Client: A proline in one of the target's loops lies at the heart of this site, with several side chains of a nanobody gathered around it. The target is a bacterial DUF1565 domain-containing protein.

Its sequence is: MRVKQRVDIDVNYDCADSTGTYNLYWQTLDIDFNIEKEVHYVEPSGSCGGNTPCYLTIQEAIDAAGSRATIKIAEGRYYEDLTLSSPKVLTLQGGWDTAFTTRTSNTTVDSLSISSGTVTAEYLICQ

The starting nanobody is: EVQLVESGGGLVQAGGSLRLSCVASGITVEKSKLAWYRQPPGNERDWVATIYGRGMYYADSVKGRFTVSRDNAKNTLYLQMNSLEPEDTATYYCWDFDNKIWGQGTLVTVSS

Here is the predicted structure of the unmutated complex.
């Protein structure tokens, strides 16, 4: 049984995209049991509130991610020019507190370039 | 063998400044993920600052007062500490995230 639902991506700023795009998806709800979602955490102190795997930088999490993953990123300013050049489907969830329990803020990066793959961005600001 | 050796600690009056050094061997500080931590007397180690690539990141308690930096030619990590407060009293350690190596620490005492 499939249910098609429009999912709007909350991007707070127009992140100028010189080589890639942000995508909006129609999400089909499939009922899947016993499938774990791949999640990676990013926080510069290296603790990630005890969550693992924990990375200091967003690019490390992008590089380590499998073909489909969510990357949860603590709020704050990251001095990174992010790139995705492989056919991964990633969700970048910015704006988390350092314990990864609530999202009330934003994550800021220098840029995001997508030459292959797909990124869904939430609470992510360029500049 | 990776080694980190801190120095520059001492006694300073509140409002004063100190610069800590962490001399590294077995790694290149330019390409390393490095941090300063501090351990106040009787407490656990607290994160102070991280440096990697172009990024320098600080705990809220030191932001605007402390500056992390490195000298690639001397293979040395620095922590410039300004406007010191008695609450900054601690043993300060440098840390290499990849190799999971601590330095031996340098004691900073801030008197009122």
């Amino acid at each position: 049984m499939r249910v098609k639902q429009r999912v709007d991506i909350d991007v707070n700023y127009d992140c100028a995209d010189s080589t890639g795009t942000y995508n909006l998806y129609w999400q089909t709800l499939d009922i899947d049991f016993n499938i774990e979602k791949e999640v990676h955490y990013v926080e510069p102190s290296g603790s990630c509130g005890g969550n693992t795997p924990c990375y200091l930088t967003i690019q490390e999490a992008i590089d380590a991610a499998g073909s489909r993953a969510t990357i949860k990123i603590a709020e704050g300013r990251y001095y990174e020019d992010l790139t995705l050049s492989s056919p991964k489907v990633l969700t970048l969830q910015g704006g988390w507190d350092t314990a990864f329990t609530t999202r009330t803020s934003n994550t800021t990066v220098d840029s995001l370039s997508i030459s292959s793959g797909t990124v869904t961005a939430e609470y992510l600001i360029c500049q | 063998e990776v080694q980190l050796v801190e120095s520059g600690g001492g006694l300073v009056q509140a409002g004063g400044s100190l610069r800590l050094s962490c001399v590294a061997s077995g790694i290149t500080v330019e390409k390393s993920k490095l941090a300063w931590y501090r351990q106040p007397p009787g407490n656990e180690r607290d994160w102070v600052a991280t440096i990697y690539g172009r990024g320098m990141y600080y705990a809220d308690s030191v932001k605007g007062r402390f500056t992390v930096s490195r000298d690639n030619a001397k293979n040395t990590l620095y922590l410039q500490m300004n406007s010191l407060e008695p609450e900054d009293t601690a043993t300060y350690y440098c840390w290499d995230f990849d190799n999971k190596i601590w330095g031996q620490g340098t004691l900073v005492t801030v008197s009122s």

How do the two meet?

Consultant: All structures and binding changes here come from a model's assessment of each variant's interface, not from measurement. Numbering is sequential along each chain, with no antibody scheme.

That proline is the target's Pro44, touched by the binder's Trp47, Thr50 and Tyr57. The neighbouring target Ser45 meets the binder's Tyr37, Trp47 and Phe97. Elsewhere, binder Tyr52 rests against target Thr57, while binder Lys33 and Arg54 form salt bridges.

Client: Take the binder mutation Thr50 to Ser, in CDR2. The threonine hydrogen-bonds to the backbone of target Pro44. Does the variant show enhanced predicted affinity over the start?

Consultant: Yes, enhanced, and it becomes the incumbent, the design to build on. Serine keeps that bond, while binder Tyr52 and Arg54 gain hydrogen bonds to the backbones of target Leu56 and Tyr79, respectively. Tyr52 also settles against Leu56. Dropping a methyl group may let the loop sit closer.

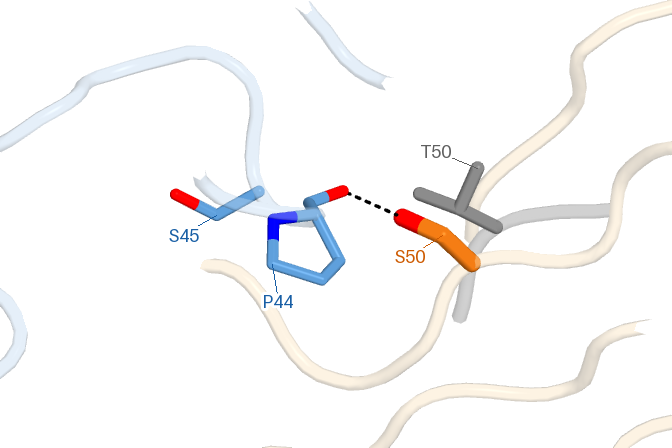
Thr50 to Ser, with the old side chain gray, the new one orange, and target Pro44 and Ser45 blue. Only one of the repeated predictions is pictured each time, with dashes for its possible hydrogen bonds; some don't hold up in repeat predictions, and the text doesn't count them.

Client: Consider Tyr57 to Ile, also in CDR2, where the ring leans on target Pro44. Does it raise, lower or preserve binding?

Consultant: It lowers predicted binding sharply. The model finds no reliable placement for this variant. A short, branched side chain probably cannot replace the ring's flat face.

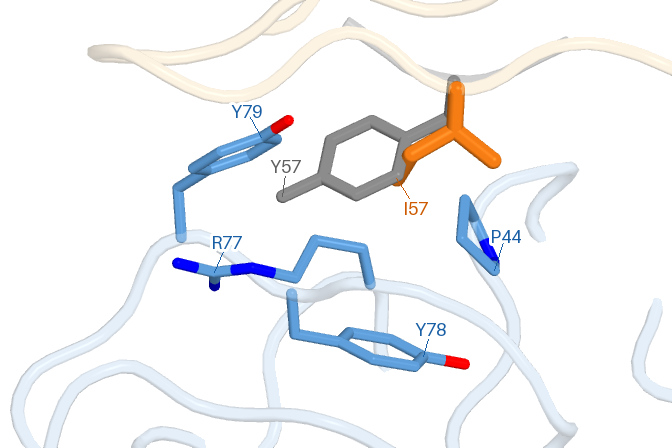
Tyr57 to Ile, overlaid on the earlier pose, near target Pro44, Arg77 and Tyr78.

Client: Imagine the incumbent with only Arg54 to Tyr. This CDR2 arginine lies against target Tyr79, bonds to its backbone, and pairs with target Asp81 and Asp110. How would affinity compare?

Consultant: Predicted affinity is lower. The tyrosine only grazes Tyr79, and the loss of the hydrogen bond and salt bridges may add to the cost.

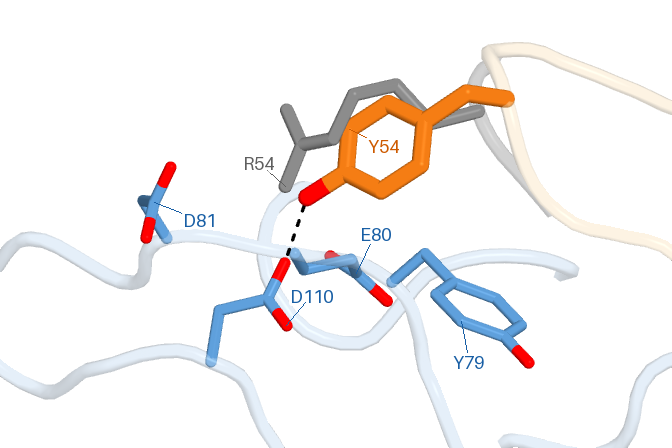
Arg54 to Tyr, beside target Tyr79, Asp81 and Asp110.

Client: Does Tyr57 to Phe, altering that ring against target Pro44, enhance affinity over the incumbent?

Consultant: Yes, predicted affinity improves, and Phe57 is carried forward with Ser50. The ring now touches target Pro44, Arg77 and Tyr78, perhaps fitting more snugly without its hydroxyl. The gain comes even though binder Arg54 loses its hydrogen bond to target Tyr79 and its salt bridge to Asp81.

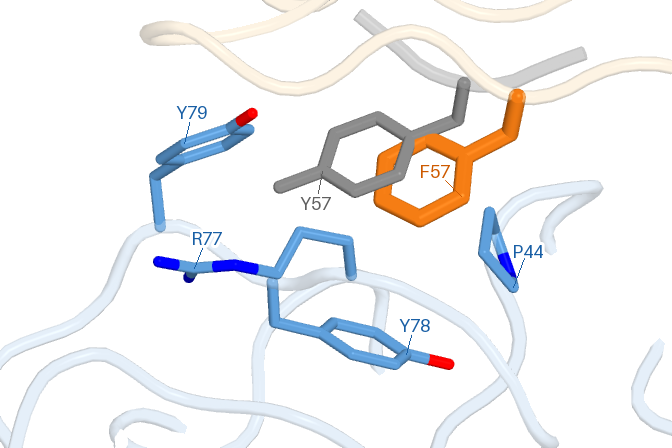
Tyr57 to Phe, among target Pro44, Arg77 and Tyr78.

Client: Consider Arg54 to Phe, now that the arginine simply rests on target Tyr79. Does binding rise, fall or hold?

Consultant: It is predicted to fall. Phenylalanine also rests on Tyr79, so the contacts don't explain the loss. A positive charge near the target's aspartates may help even without a direct salt bridge.

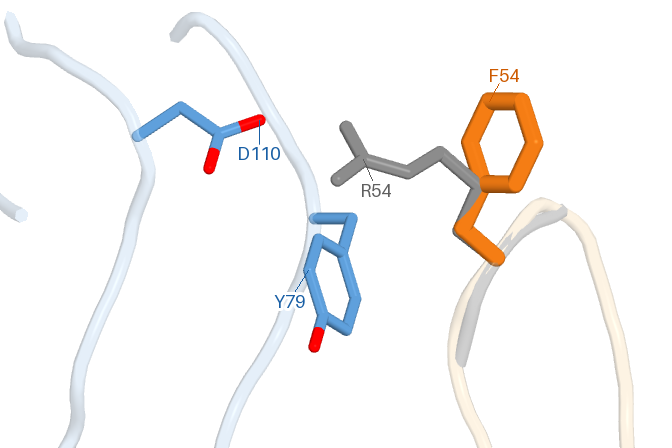
Arg54 to Phe, beside target Tyr79 and Asp110.

Client: Imagine Tyr52 to Lys. This CDR2 tyrosine covers target Pro44, Leu56 and Thr57 and hydrogen-bonds to the Leu56 backbone. How would that compare?

Consultant: Predicted affinity is far lower, with no dependable binding arrangement. A flexible, charged chain seems a poor substitute for a broad ring on this largely nonpolar patch.

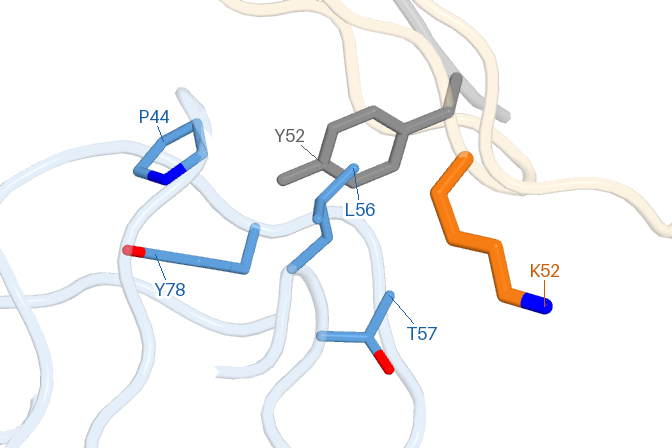
Tyr52 to Lys, facing target Pro44, Leu56 and Thr57.

Client: In CDR1, the incumbent's Lys33 lies along target Leu56. Does Lys33 to Tyr enhance affinity?

Consultant: No, computed affinity is greatly diminished, and the complex becomes uncertain. The ring may be too bulky, and it removes a positive charge near target Glu60, the lysine's partner in the starting design.

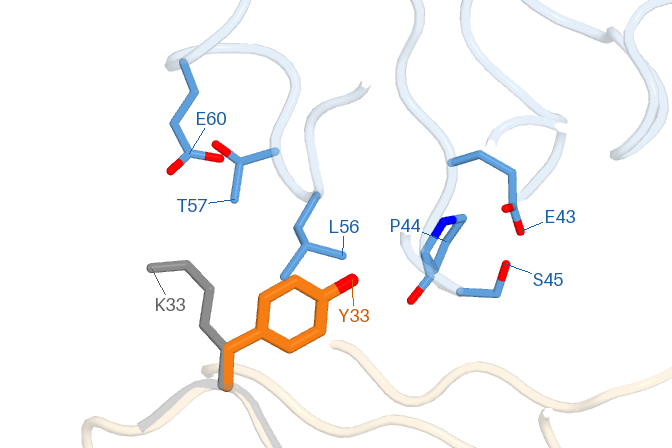
Lys33 to Tyr, overlaid on the earlier pose, near target Leu56, Thr57 and Glu60.

Client: Consider Lys33 to Phe, at the same contact with target Leu56. Does it raise, lower or preserve binding?

Consultant: It lowers modelled binding steeply, again leaving no trustworthy pose. That suggests tyrosine's hydroxyl is not the main problem, and points to ring shape or lost charge.

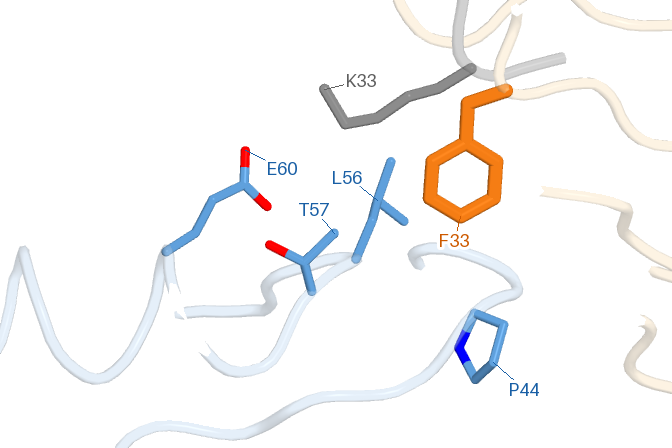
Lys33 to Phe, near target Leu56, Thr57 and Glu60.

Client: Suppose the only mutation is Tyr52 to Met, replacing the ring that spans target Pro44, Leu56 and Thr57. Where would affinity stand?

Consultant: Far below the incumbent's, by prediction. Methionine still reaches Pro44 and Leu56, but loses Thr57 and the backbone hydrogen bond. Hydrophobic contact alone appears insufficient.

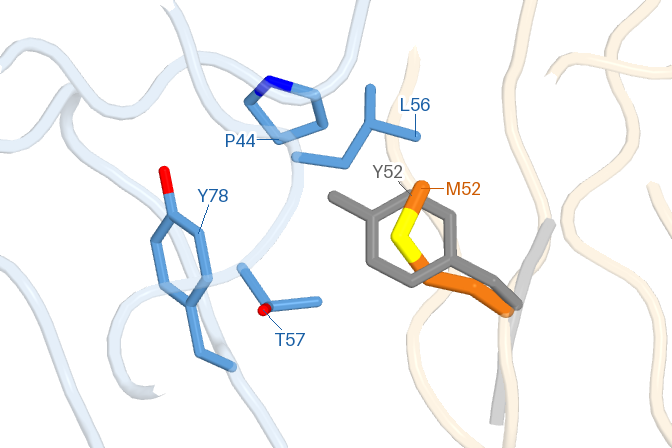
Tyr52 to Met, facing target Pro44, Leu56 and Thr57.

Client: Binder Phe57 sits against target Pro44, Arg77 and Tyr78. Does Phe57 to Leu show enhanced affinity?

Consultant: No, expected affinity is much diminished, and the binder cannot be placed with confidence. Leucine is hydrophobic too, so the missing feature is probably the flat aromatic surface.

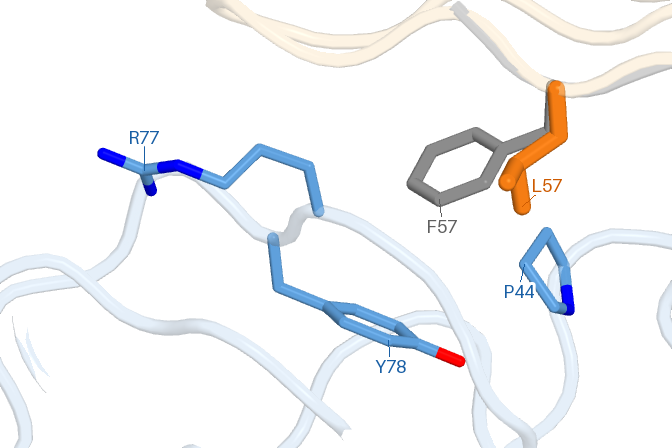
Phe57 to Leu, overlaid on the earlier pose, among target Pro44, Arg77 and Tyr78.

Client: Consider Tyr52 to Pro, back at the contact with target Pro44, Leu56 and Thr57. Which way does binding go?

Consultant: Predicted binding drops. Proline only brushes those residues. Meanwhile, binder Lys33 gains contact with target Glu60, and binder Arg54 recovers its bonds to target Tyr79 and Asp81. Those gains may be why the loss is smaller than with lysine or methionine.

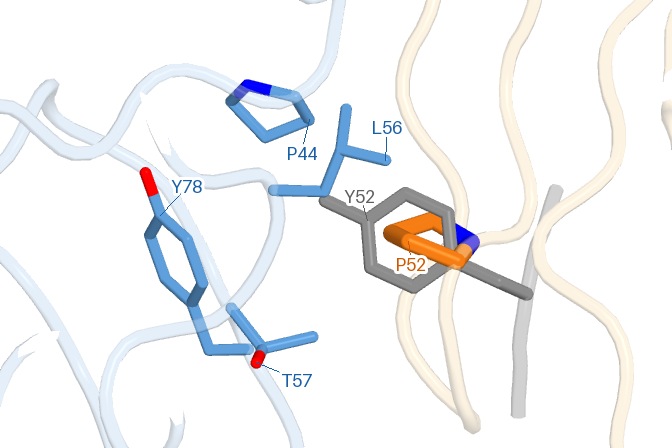
Tyr52 to Pro, facing target Pro44, Leu56 and Thr57.

Client: Imagine Tyr52 to Gln instead, replacing the same ring, with its hydrogen bond to target Leu56. How would affinity compare?

Consultant: It is computed to be far lower, with no convincing pose. Glutamine can form hydrogen bonds, but presumably lacks the breadth and rigidity to cover this patch.

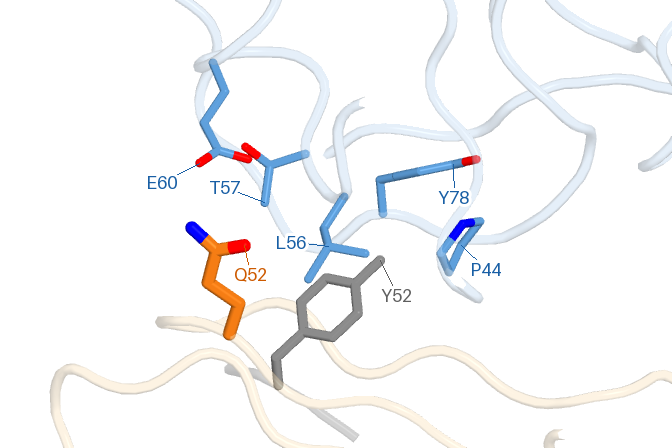
Tyr52 to Gln, near target Pro44, Leu56 and Thr57.

Client: Does Lys33 to Leu, where the lysine touches target Leu56, improve on the incumbent?

Consultant: No, predicted affinity falls a long way, and the binding geometry is unresolved. Since a nonaromatic replacement also fares badly, lost charge looks like the common cause.

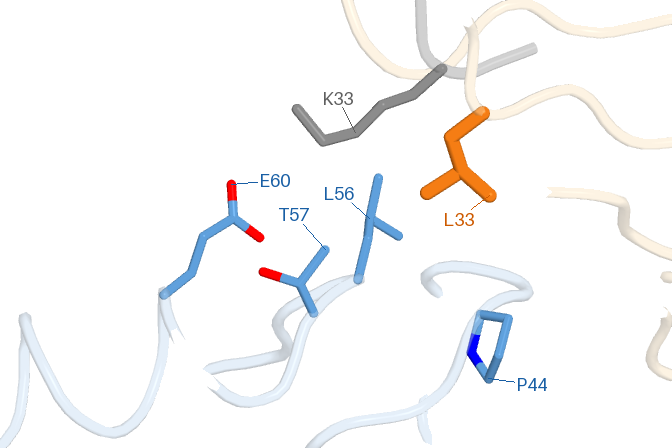
Lys33 to Leu, near target Leu56, Thr57 and Glu60.

Client: Consider Phe57 to Trp, enlarging the ring that meets target Pro44, Arg77 and Tyr78. Does it raise, lower or preserve binding?

Consultant: It lowers predicted binding severely. Tryptophan keeps only Pro44, and binder Tyr52 loses its hold on target Pro44 and Leu56. Binder Asp98 also comes close to the like-charged target Glu60. The larger ring probably shifts the whole interface.

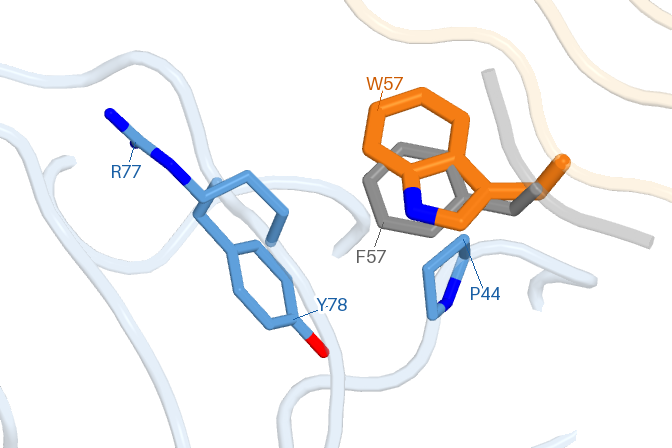
Phe57 to Trp, among target Pro44, Arg77 and Tyr78.

Client: Picture a trial of Ser50 to Arg, at the hydrogen bond to the backbone of target Pro44. How would it compare?

Consultant: Modelled affinity is far lower, and no credible complex emerges. Serine's advantage over threonine suggests a tight space, which arginine would likely overfill.

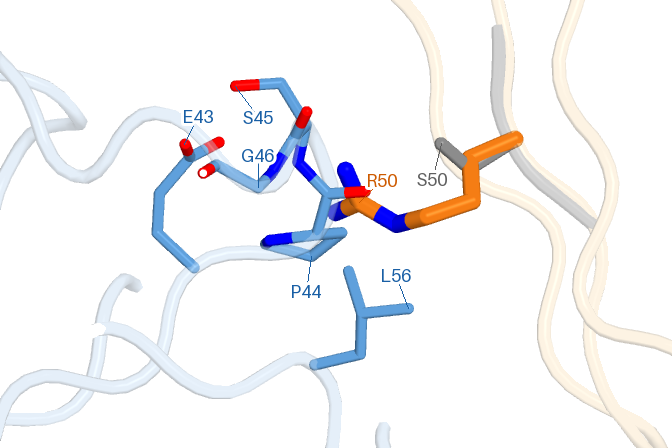
Ser50 to Arg, overlaid on the earlier pose, beside target Pro44, Ser45 and Gly46.

Client: Does Phe57 to Val, at the contact with target Pro44, Arg77 and Tyr78, enhance affinity?

Consultant: No, it is predicted to be greatly diminished, with the pose left in doubt. Valine is probably too short to span those residues and, like isoleucine and leucine, offers no aromatic face.

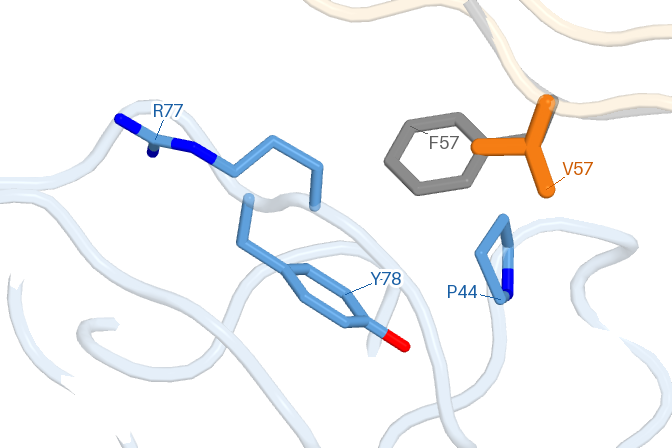
Phe57 to Val, overlaid on the earlier pose, among target Pro44, Arg77 and Tyr78.

Client: Consider Lys33 to Arg, again where the lysine lies along target Leu56. Does binding rise, fall or hold?

Consultant: Predicted binding rises, making this the incumbent. Arginine keeps the Leu56 contact and forms a salt bridge with target Glu60, probably helped by its longer reach. That apparently outweighs a new, potentially repulsive approach of binder Asp60 to target Glu75.

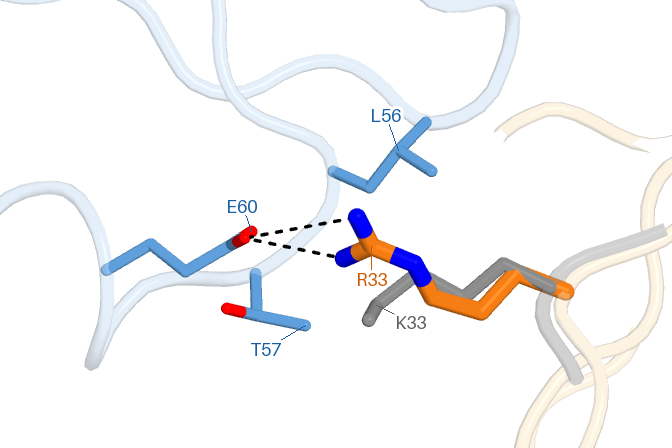
Lys33 to Arg, beside target Leu56, Thr57 and Glu60.

Client: Which design comes out best overall?

Consultant: The one combining Thr50 to Ser, Tyr57 to Phe and Lys33 to Arg. Its predicted binding is far better than the start's, and its interface is modelled with confidence.

Its sequence is: EVQLVESGGGLVQAGGSLRLSCVASGITVEKSRLAWYRQPPGNERDWVASIYGRGMFYADSVKGRFTVSRDNAKNTLYLQMNSLEPEDTATYYCWDFDNKIWGQGTLVTVSS

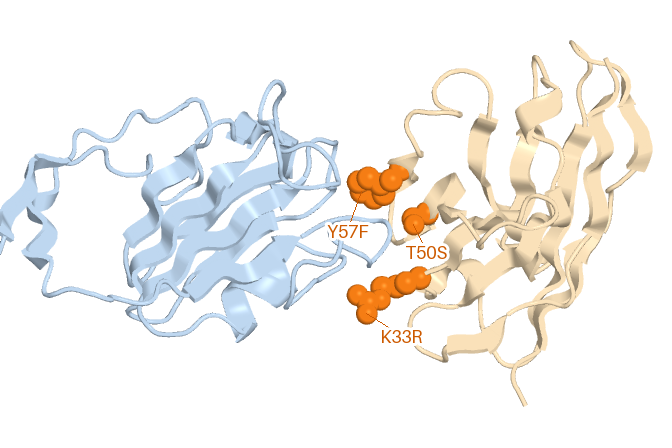
The final complex, with the target pale blue, the binder pale orange and the mutated side chains as orange spheres.

Client: So what does this target want from a binder?

Consultant: The predictions favor a close fit around the target's Pro44 and Leu56. On the binder, that means a small hydrogen-bonding serine at 50, a tyrosine at 52 for both packing and a backbone bond, and a phenylalanine at 57 spanning target Pro44, Arg77 and Tyr78. They also favor positive charge on either side: arginine at 33 to reach target Glu60, and arginine at 54 against target Tyr79. Binder Tyr37, Trp47 and Phe97 continue to hold target Ser45, though no trial tests them.

The predictions argue against hydrophobic or aromatic replacements at 33, aromatic rings at 54, a long charged chain at 50, removing the aromatic ring at 52 or 57, and enlarging 57 to tryptophan.